# Side-chain preferences of a minibinder against cytidine deaminase

The binder covered a surface of cytidine deaminase from Actinomycetes that brought together several stretches of the enzyme: the amino terminus and the acidic start of the following helix, a turn between strands, and neighbouring loops and strands with both nonpolar and charged side chains. All structures and binding outcomes described here came from computational prediction rather than measurement.

Target sequence: MDLYDSELEVIDVAESLAATLGADENHTVAAAVMDTYGRIHTGVNVHHFTGGPCAELVAIGNAAAAGAGPLVTIAAAGDGGRGLLSPCGRCRQVILDLHPDALVAVPRSGAAGPASSPSLLRGDHLGEEEPDRAVAGIPLARPCFGLFRTYRARAAAR

Starting binder sequence: SLEERFEAMTNAELLDLAKRYVAQAQEGGPTEELIETYDMIMRILDRRGMRSKGTGAIDGSEYFDLLQDFNKVAARLQ

Here is the predicted structure of the unmutated complex.
Amino acid sequence: MDLYDSELEVIDVAESLAATLGADENHTVAAAVMDTYGRIHTGVNVHHFTGGPCAELVAIGNAAAAGAGPLVTIAAAGDGGRGLLSPCGRCRQVILDLHPDALVAVPRSGAAGPASSPSLLRGDHLGEEEPDRAVAGIPLARPCFGLFRTYRARAAAR
Amino acid sequence: SLEERFEAMTNAELLDLAKRYVAQAQEGGPTEELIETYDMIMRILDRRGMRSKGTGAIDGSEYFDLLQDFNKVAARLQ
């Protein structure tokens, strides 16, 4: 199954915000999250030796402050054109606990090219590396993986 | 085709139909065919919503509630 346009929008917002970073090594990752009102909330990480929050946690906190309900899509991207980043273990646990029905955009393992081919995973499947390579979309080849969609790289459009 | 029939429907008709499919998946559990049909409807609504942009937050909220339901029921497919 391919990504929906709203899911691509979340990825685009995360990558666009990450592209504004790079001057300050304390802020190197941007995140975007979409709520059930269709609003996108953003955040950047705070890097600090005392354990500053990941970009995803900052974005989740901003969504909560804006009165958002459940989240449906989460993405984070690194500065310097690094593209999508998988969430760290703390963010994975928080997402699983607070927004279990959210899909998280992650880069596919072994993907080539400047934009990774992302997969959308539930929080309870984020500890599984590369999602099953069940042929693009349907039918599902492995009984032990969760829902995923594939991102198709868009030439020149970005 | 089924997709062509859905493309001819209004957003209100598609939203109502999607609600019926999610109710079926919640009661009887998801099947691969049901999830594929639900995905067709959601993809059309998503594309229309993003293209029109000007739909109110209430219209967007109803679609995104269905997206949350889709994420939930599709994850049970096994």
């Amino acid at each position: 199954m391919d990504l929906y346009d709203s899911e691509l929008e979340v990825i685009d917002v995360a990558e666009s915000l990450a592209a504004t970073l790079g001057a300050d090594e304390n802020h190197t990752v941007a995140a975007a999250v979409m709520d059930t009102y269709g609003r996108i909330h953003t955040g950047v990480n705070v890097h600090h030796f005392t354990g500053g929050p990941c970009a995803e946690l900052v974005a989740i906190g901003n969504a909560a402050a804006a009165g958002a309900g459940p989240l449906v899509t989460i993405a984070a991207a690194g500065d310097g054109g690094r593209g999508l980043l998988s969430p760290c273990g703390r963010c994975r646990q928080v997402i699983l606990d607070l927004h279990p029905d959210a899909l998280v955009a992650v880069p596919r393992s072994g993907a080539a090219g400047p934009a990774s081919s992302p997969s959308l995973l539930r929080g309870d499947h984020l500890g599984e590396e590369e999602p099953d390579r069940a042929v693009a979309g349907i039918p599902l080849a492995r009984p032990c993986f969760g829902l995923f969609r594939t991102y198709r790289a868009r030439a020149a459009a970005r | 085709s089924l997709e062509e029939r859905f493309e001819a429907m209004t957003n209100a008709e598609l939203l109502d139909l999607a609600k019926r499919y999610v109710a079926q998946a919640q009661e009887g559990g998801p099947t691969e065919e049901l999830i594929e049909t639900y995905d067709m409807i959601m993809r059309i609504l998503d594309r229309r919503g993003m293209r029109s942009k000007g739909t109110g937050a209430i219209d967007g909220s109803e679609y995104f509630d269905l997206l949350q339901d889709f994420n939930k029921v599709a994850a049970r497919l096994q």

The 78-residue minibinder met this surface mainly through its third and fourth helices. Helix 3 lay along the target from Met1 to Glu9, while helix 4 crossed the target's Met34 to Gly38 turn and continued past Val72, Asp101 and Arg122. Each variant carried one or more swaps in the binder and was compared with the baseline, the best design up to that point.

## Helix 4 and the target's turn and loops

Versus the starting design, G60P/D65S/Q68Y was predicted to bind far better. The binder's Gln68 had rested against the target's Thr36, Pro70 and Val72. Tyr68 kept these contacts and reached the target's Asp101 with a hydrogen bond, a plausible benefit of a broad ring tipped by a hydroxyl. Binder residues Pro60 and Ser65 only grazed the turn, and some contacts were lost, including the hydrogen bonds from the binder's Asn71 to the target backbone. The swaps could not be credited separately, and all three entered the new baseline.

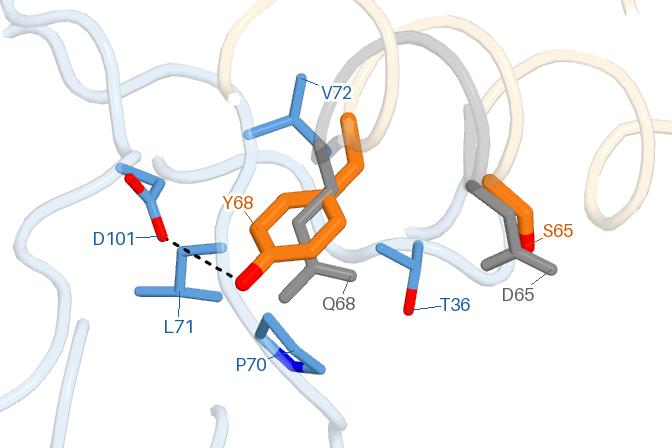
Q68Y and D65S beside target residues Thr36, Pro70, Leu71, Val72 and Asp101, with old side chains in gray, new ones in orange and target residues in blue. Throughout, dashed lines are the polar contacts of just the one model drawn; the description keeps to bonds found in a majority of the models.

The binder was next modified through A75G, and its predicted affinity fell sharply. Ala75 had packed against the target's Arg122, which glycine scarcely reached. The pose shifted, and new contacts, including a salt bridge from the binder's Arg76 to the target's Glu7, did not compensate. Removing the methyl group may have cost both packing and helical stability. Alanine was retained.

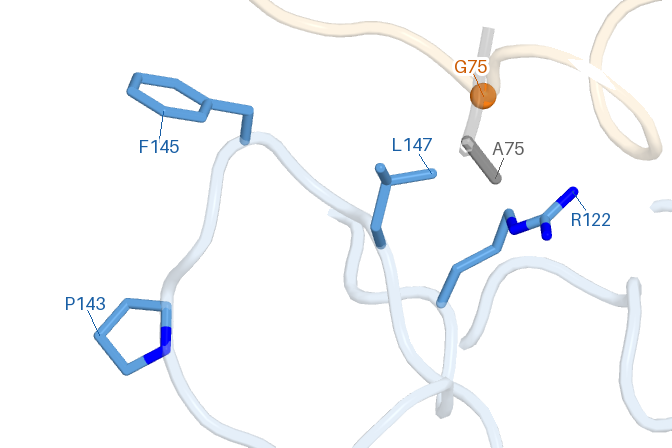
A75G with target residues Arg122, Pro143, Phe145 and Leu147.

In variant E3K/S61A/F64P, modelled binding was diminished. The binder's Phe64 had spanned the target's Ser6, Met34, Thr36 and Gly38, whereas proline stayed against the turn and lost Ser6 and Met34. Proline also tends to distort the middle of a helix. Binder residue Ala61 made only glancing contact here, and position 3 had no steady partner. Loss of the aromatic ring was a plausible cause, though not an isolated one, and the baseline stood.

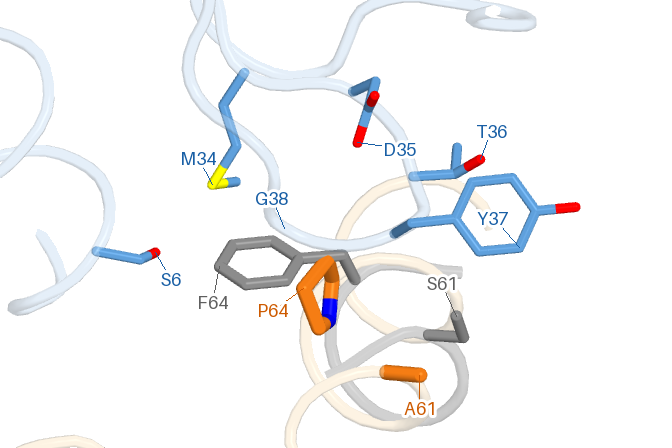
F64P and S61A with target residues Ser6 and Met34 to Gly38.

Versus the baseline, S61A alone was predicted to bind better. Both serine and alanine lay against the target's Tyr37, but the binder settled differently, and its Asp46 exchanged packing against the target's Asp5 for packing against Ser6. A methyl group may have suited the tyrosine ring better than serine's polar side chain did. The swap was carried forward, and its result made F64P the likelier liability in the preceding variant.

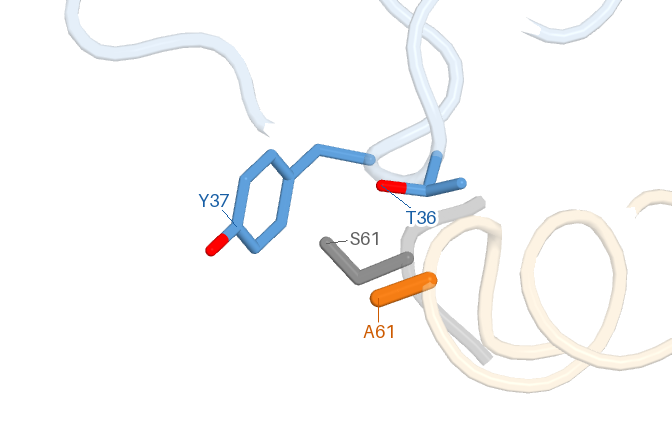
S61A with target residues Thr36 and Tyr37.

When the binder was modified through Y68E/K72R/A75D, its computed affinity dropped steeply. No reliable pose emerged, so the new contacts could not be described. In the baseline, the binder's Tyr68 and Lys72 had both touched the target's Asp101. Glutamate at position 68 would have replaced a hydrogen-bond donor with a negative charge near that carboxylate, although the other swaps may also have contributed. None was kept.

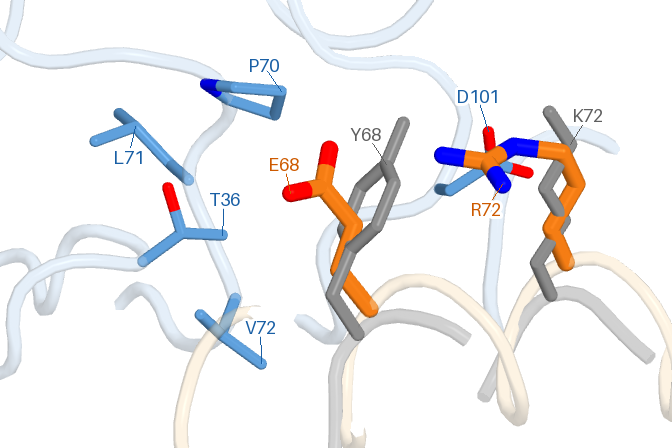
Y68E and K72R laid onto the earlier design's pose, with target residues Thr36, Pro70, Leu71, Val72 and Asp101.

## The target's amino terminus

Variant D46L/F70D/N71D showed greatly diminished predicted binding and could not be placed on the target with confidence. The binder's Asp46 had hydrogen-bonded to the backbone of the target's Asp5 and Ser6 and to the Ser6 side chain, which a leucine side chain cannot do. The binder's Phe70 and Asn71 had leaned on the target's Tyr4 and Leu103, respectively, where charged aspartates would probably have been poor substitutes. Any of these changes could have mattered, and all were discarded.

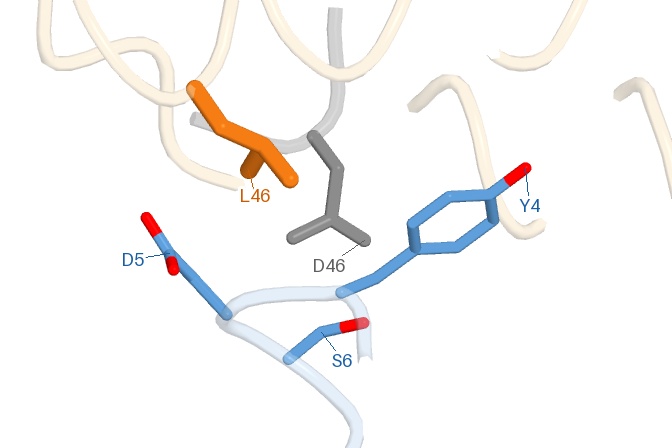
D46L laid onto the earlier design's pose, with target residues Tyr4, Asp5 and Ser6.

Compared with the baseline, D39W was expected to bind far worse. The binder's Asp39 had both touched and hydrogen-bonded to the target's Tyr4, while the tryptophan variant had no well-defined binding mode. Because this swap stood alone, it suggested that the position suited a compact hydrogen-bond acceptor better than a bulky ring. Asp39 stayed.

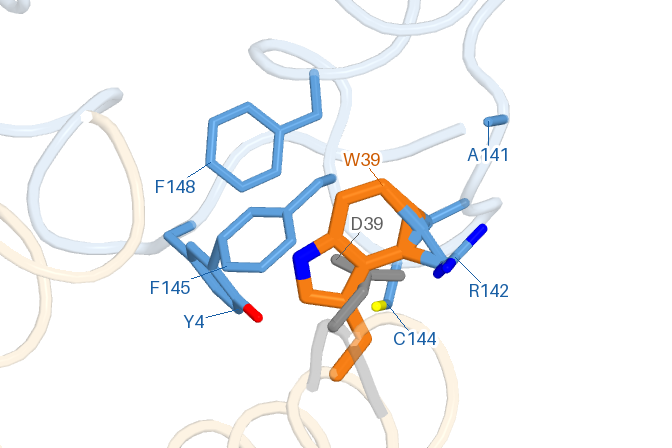
D39W with target residues Tyr4, Ala141, Arg142, Cys144, Phe145 and Phe148.

## The periphery of the interface

With the swaps Q26E/A75G/Q78N, the binder's predicted affinity fell. None of these positions had a steady target contact in that baseline, and the new Asn78 only brushed the target's Cys144. Small rearrangements around the binder's Asp46 and Asn71 offered no clear explanation. Glycine at position 75 again accompanied a loss, consistent with a less stable end to helix 4, and the variant was set aside.

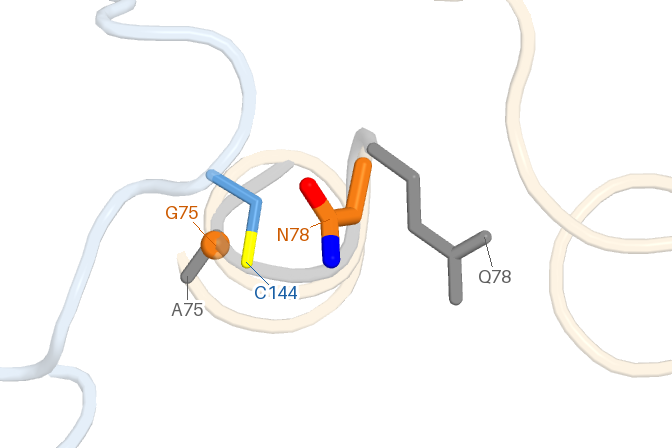
Q78N and A75G near target residue Cys144, with the old binder laid onto the new pose.

In variant Y38I/G49L/V73A, computed binding was enhanced. These positions in helices 3 and 4 made no persistent contact with the target before or after, so direct interactions did not explain the gain. The pose did shift, perhaps because altered packing within the binder changed how the helices were presented. The three swaps joined the baseline as a group.

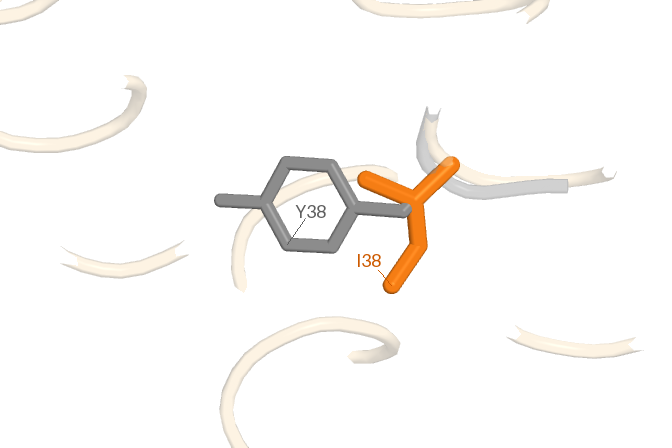
Y38I, with no target residue close enough to be drawn.

## The paired helices across the site

Versus this baseline, A61T was predicted to bind about equally well. Threonine lay against the target's Tyr37 just as alanine had. Both offer a methyl group that serine lacks, which fitted the idea that a little nonpolar surface was useful here and that a hydroxyl could be tolerated alongside it. Ala61 remained.

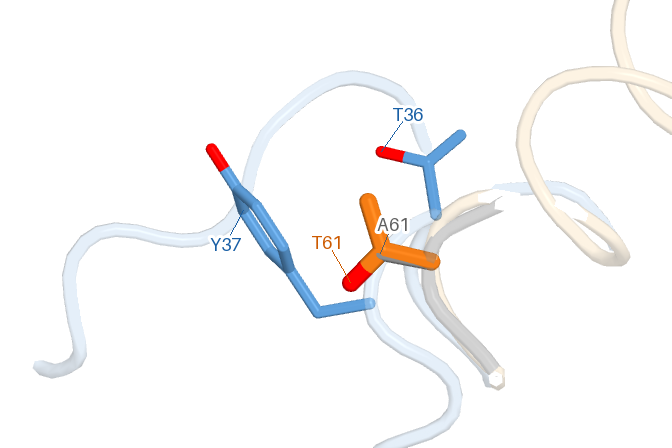
A61T beside target residues Thr36 and Tyr37, with the old binder laid onto the new pose.

The binder was then altered through R43V/F64T/S65K, and its modelled affinity fell a long way, leaving no trustworthy pose. The binder's Arg43 had hydrogen-bonded to the backbone of the target's Asp2 and Leu3 while lying against Asp2 and Tyr4. Valine has neither the reach nor the side-chain donors for that role. Threonine at binder position 64 would have covered less surface than phenylalanine, whereas Ser65 had hardly met the target. Both helices may therefore have lost an anchor at once. The baseline was unchanged.

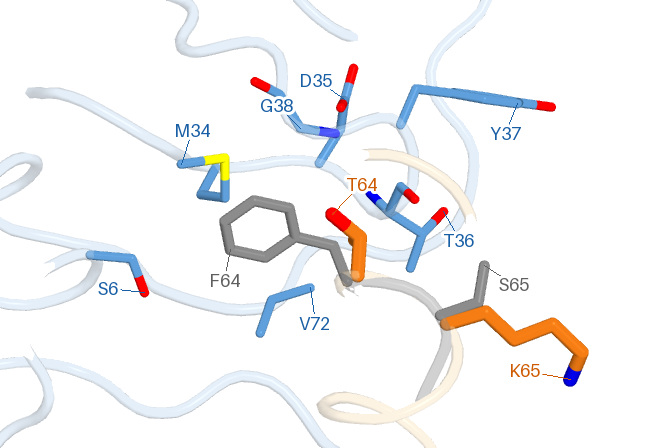
F64T and S65K laid onto the earlier design's pose, with target residues Ser6, Met34 to Gly38 and Val72.

For variant D39K/M50L/N71H, predicted binding was diminished. The binder's Lys39 made a backbone hydrogen bond to the target's Tyr4 but lost the packing against Met1, and its Leu50 no longer reached the target's Glu9. The binder's Arg43 also lost its hydrogen bonds to the target backbone. On helix 4, His71 gained contact with the target's Val72 and a hydrogen bond to the Asp101 backbone. The losses along helix 3 apparently outweighed these additions, and the swaps were dropped.

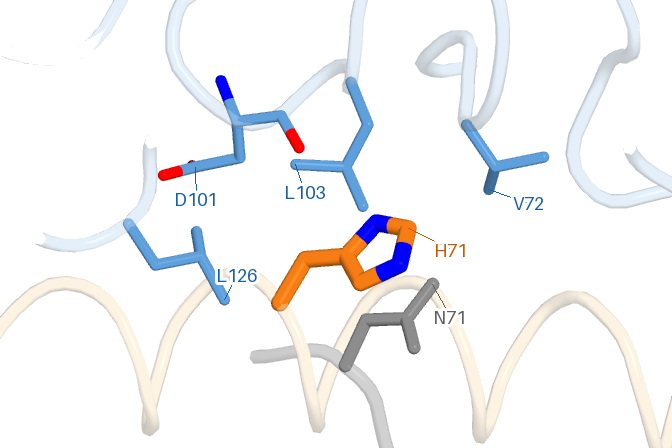
N71H with target residues Val72, Asp101, Leu103 and Leu126.

Relative to the baseline, K19R was expected to bind about as well. Neither lysine nor arginine at this helix 2 position engaged the target steadily. Although the pose moved, the result was unsurprising for a swap that conserved charge outside the interface. Lys19 was retained.

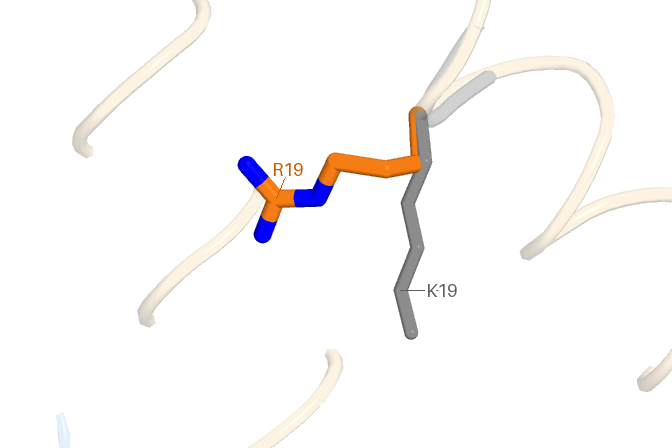
K19R, with the old binder laid onto the new pose and no target residue close enough to be drawn.

## Around the target's acidic side chains

When the binder was modified through D46H, its predicted affinity fell markedly. Histidine still hydrogen-bonded to the target's Ser6 but lost the bond to the Asp5 backbone. The pose shifted, and the binder's Met50 came away from the target's Asp5, Ser6 and Glu9. Asp46 had sat close to the like charge of the target's Asp5, yet removing that apparent repulsion brought no net benefit. A carboxylate suits the exposed backbone NH groups at the start of a helix, and such capping would also fit the loss in the variant containing D46L. Aspartate was kept.

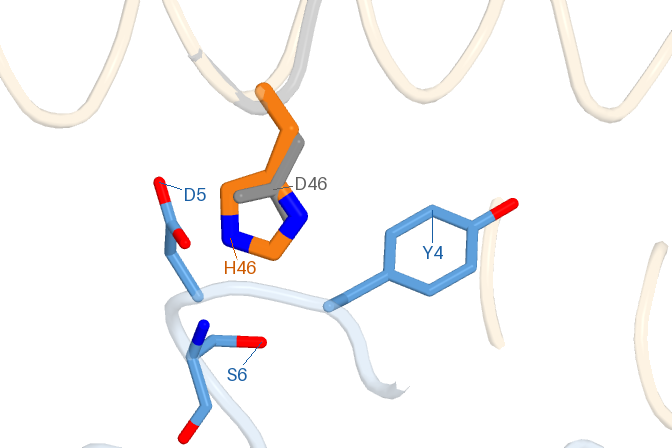
D46H beside target residues Tyr4, Asp5 and Ser6, with the old binder laid onto the new pose.

Variant Y68T showed diminished computed binding. Threonine still touched the target's Asp101, but it lost the hydrogen bond to that residue and the packing against Thr36 and Pro70. Since both side chains carry a hydroxyl, the difference probably lay in the reach and surface of the ring. This supported a role for the binder's Tyr68, which was retained, without establishing its share of the first variant's gain.

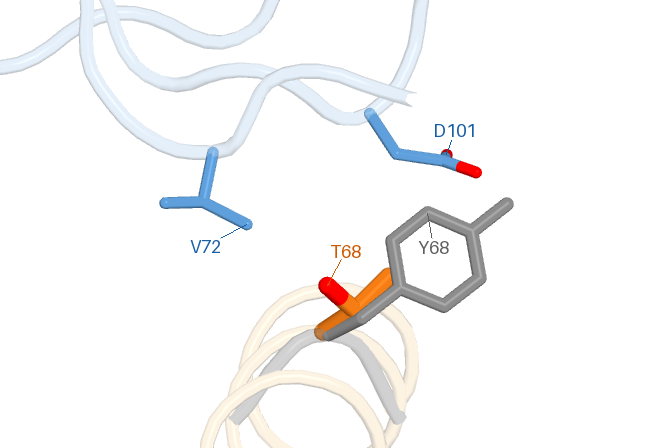
Y68T beside target residues Val72 and Asp101, with the old binder laid onto the new pose.

Versus the baseline, K53R was predicted to bind about equally well. From the binder loop between helices 3 and 4, either side chain formed a salt bridge with the target's Glu9, suggesting that the shape of the positive group mattered little. Lys53 stayed in place.

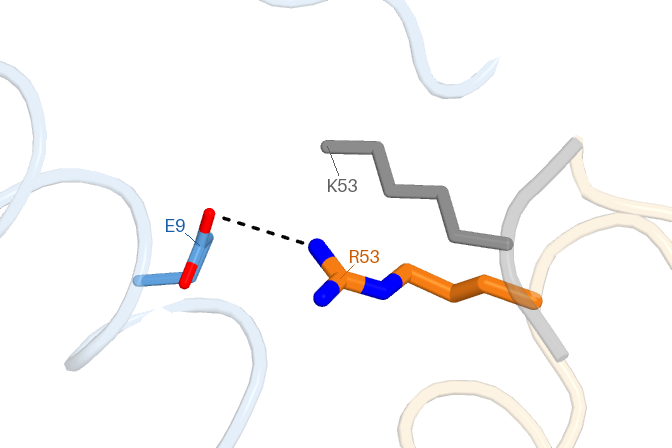
K53R with target residue Glu9.

## The interface as a whole

The best design of the series carried Y38I/G49L/G60P/S61A/D65S/Q68Y/V73A. It was predicted to bind far better than the starting design, and its interface was modelled with confidence.

Final binder sequence: SLEERFEAMTNAELLDLAKRYVAQAQEGGPTEELIETIDMIMRILDRRLMRSKGTGAIDPAEYFSLLYDFNKAAARLQ

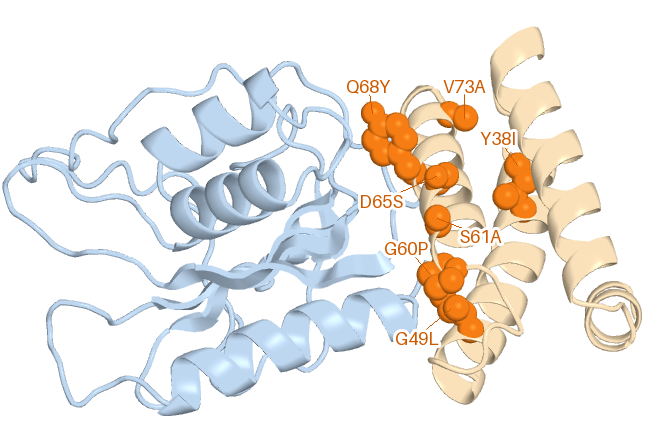
The whole final complex, with the target in pale blue, the binder in pale orange and side chains that differ from the start as orange spheres.

Along helix 3, the predictions favored polar side chains able to hydrogen-bond to the target's amino terminus: the binder's Asp39 at the target's Tyr4, its Arg43 at the backbone of Asp2 and Leu3, and its Asp46 at the backbone of Asp5 and Ser6. Single swaps supported the two aspartates, whereas Arg43 was changed only in combination. The binder's Met42 and Met50 supplied packing nearby, and either lysine or arginine at position 53 paired with the target's Glu9.

Along helix 4, they favored alanine or threonine at position 61 against the target's Tyr37, and tyrosine at position 68 reaching from the target's Thr36 and Pro70 to Asp101. Phenylalanine also appeared preferable at position 64, on the evidence of combined swaps. The binder's Leu67, Asn71, Lys72 and Ala75 completed this face.

The predictions argued against tryptophan at binder position 39, histidine at 46, threonine at 68 and glycine at 75. Less directly, they discouraged shortening the binder's Arg43 or Phe64 and adding acidic side chains to the contact face of helix 4. Overall, they favored a binder that held the target's amino terminus with well-placed hydrogen bonds and covered the adjacent turn with aromatic rings.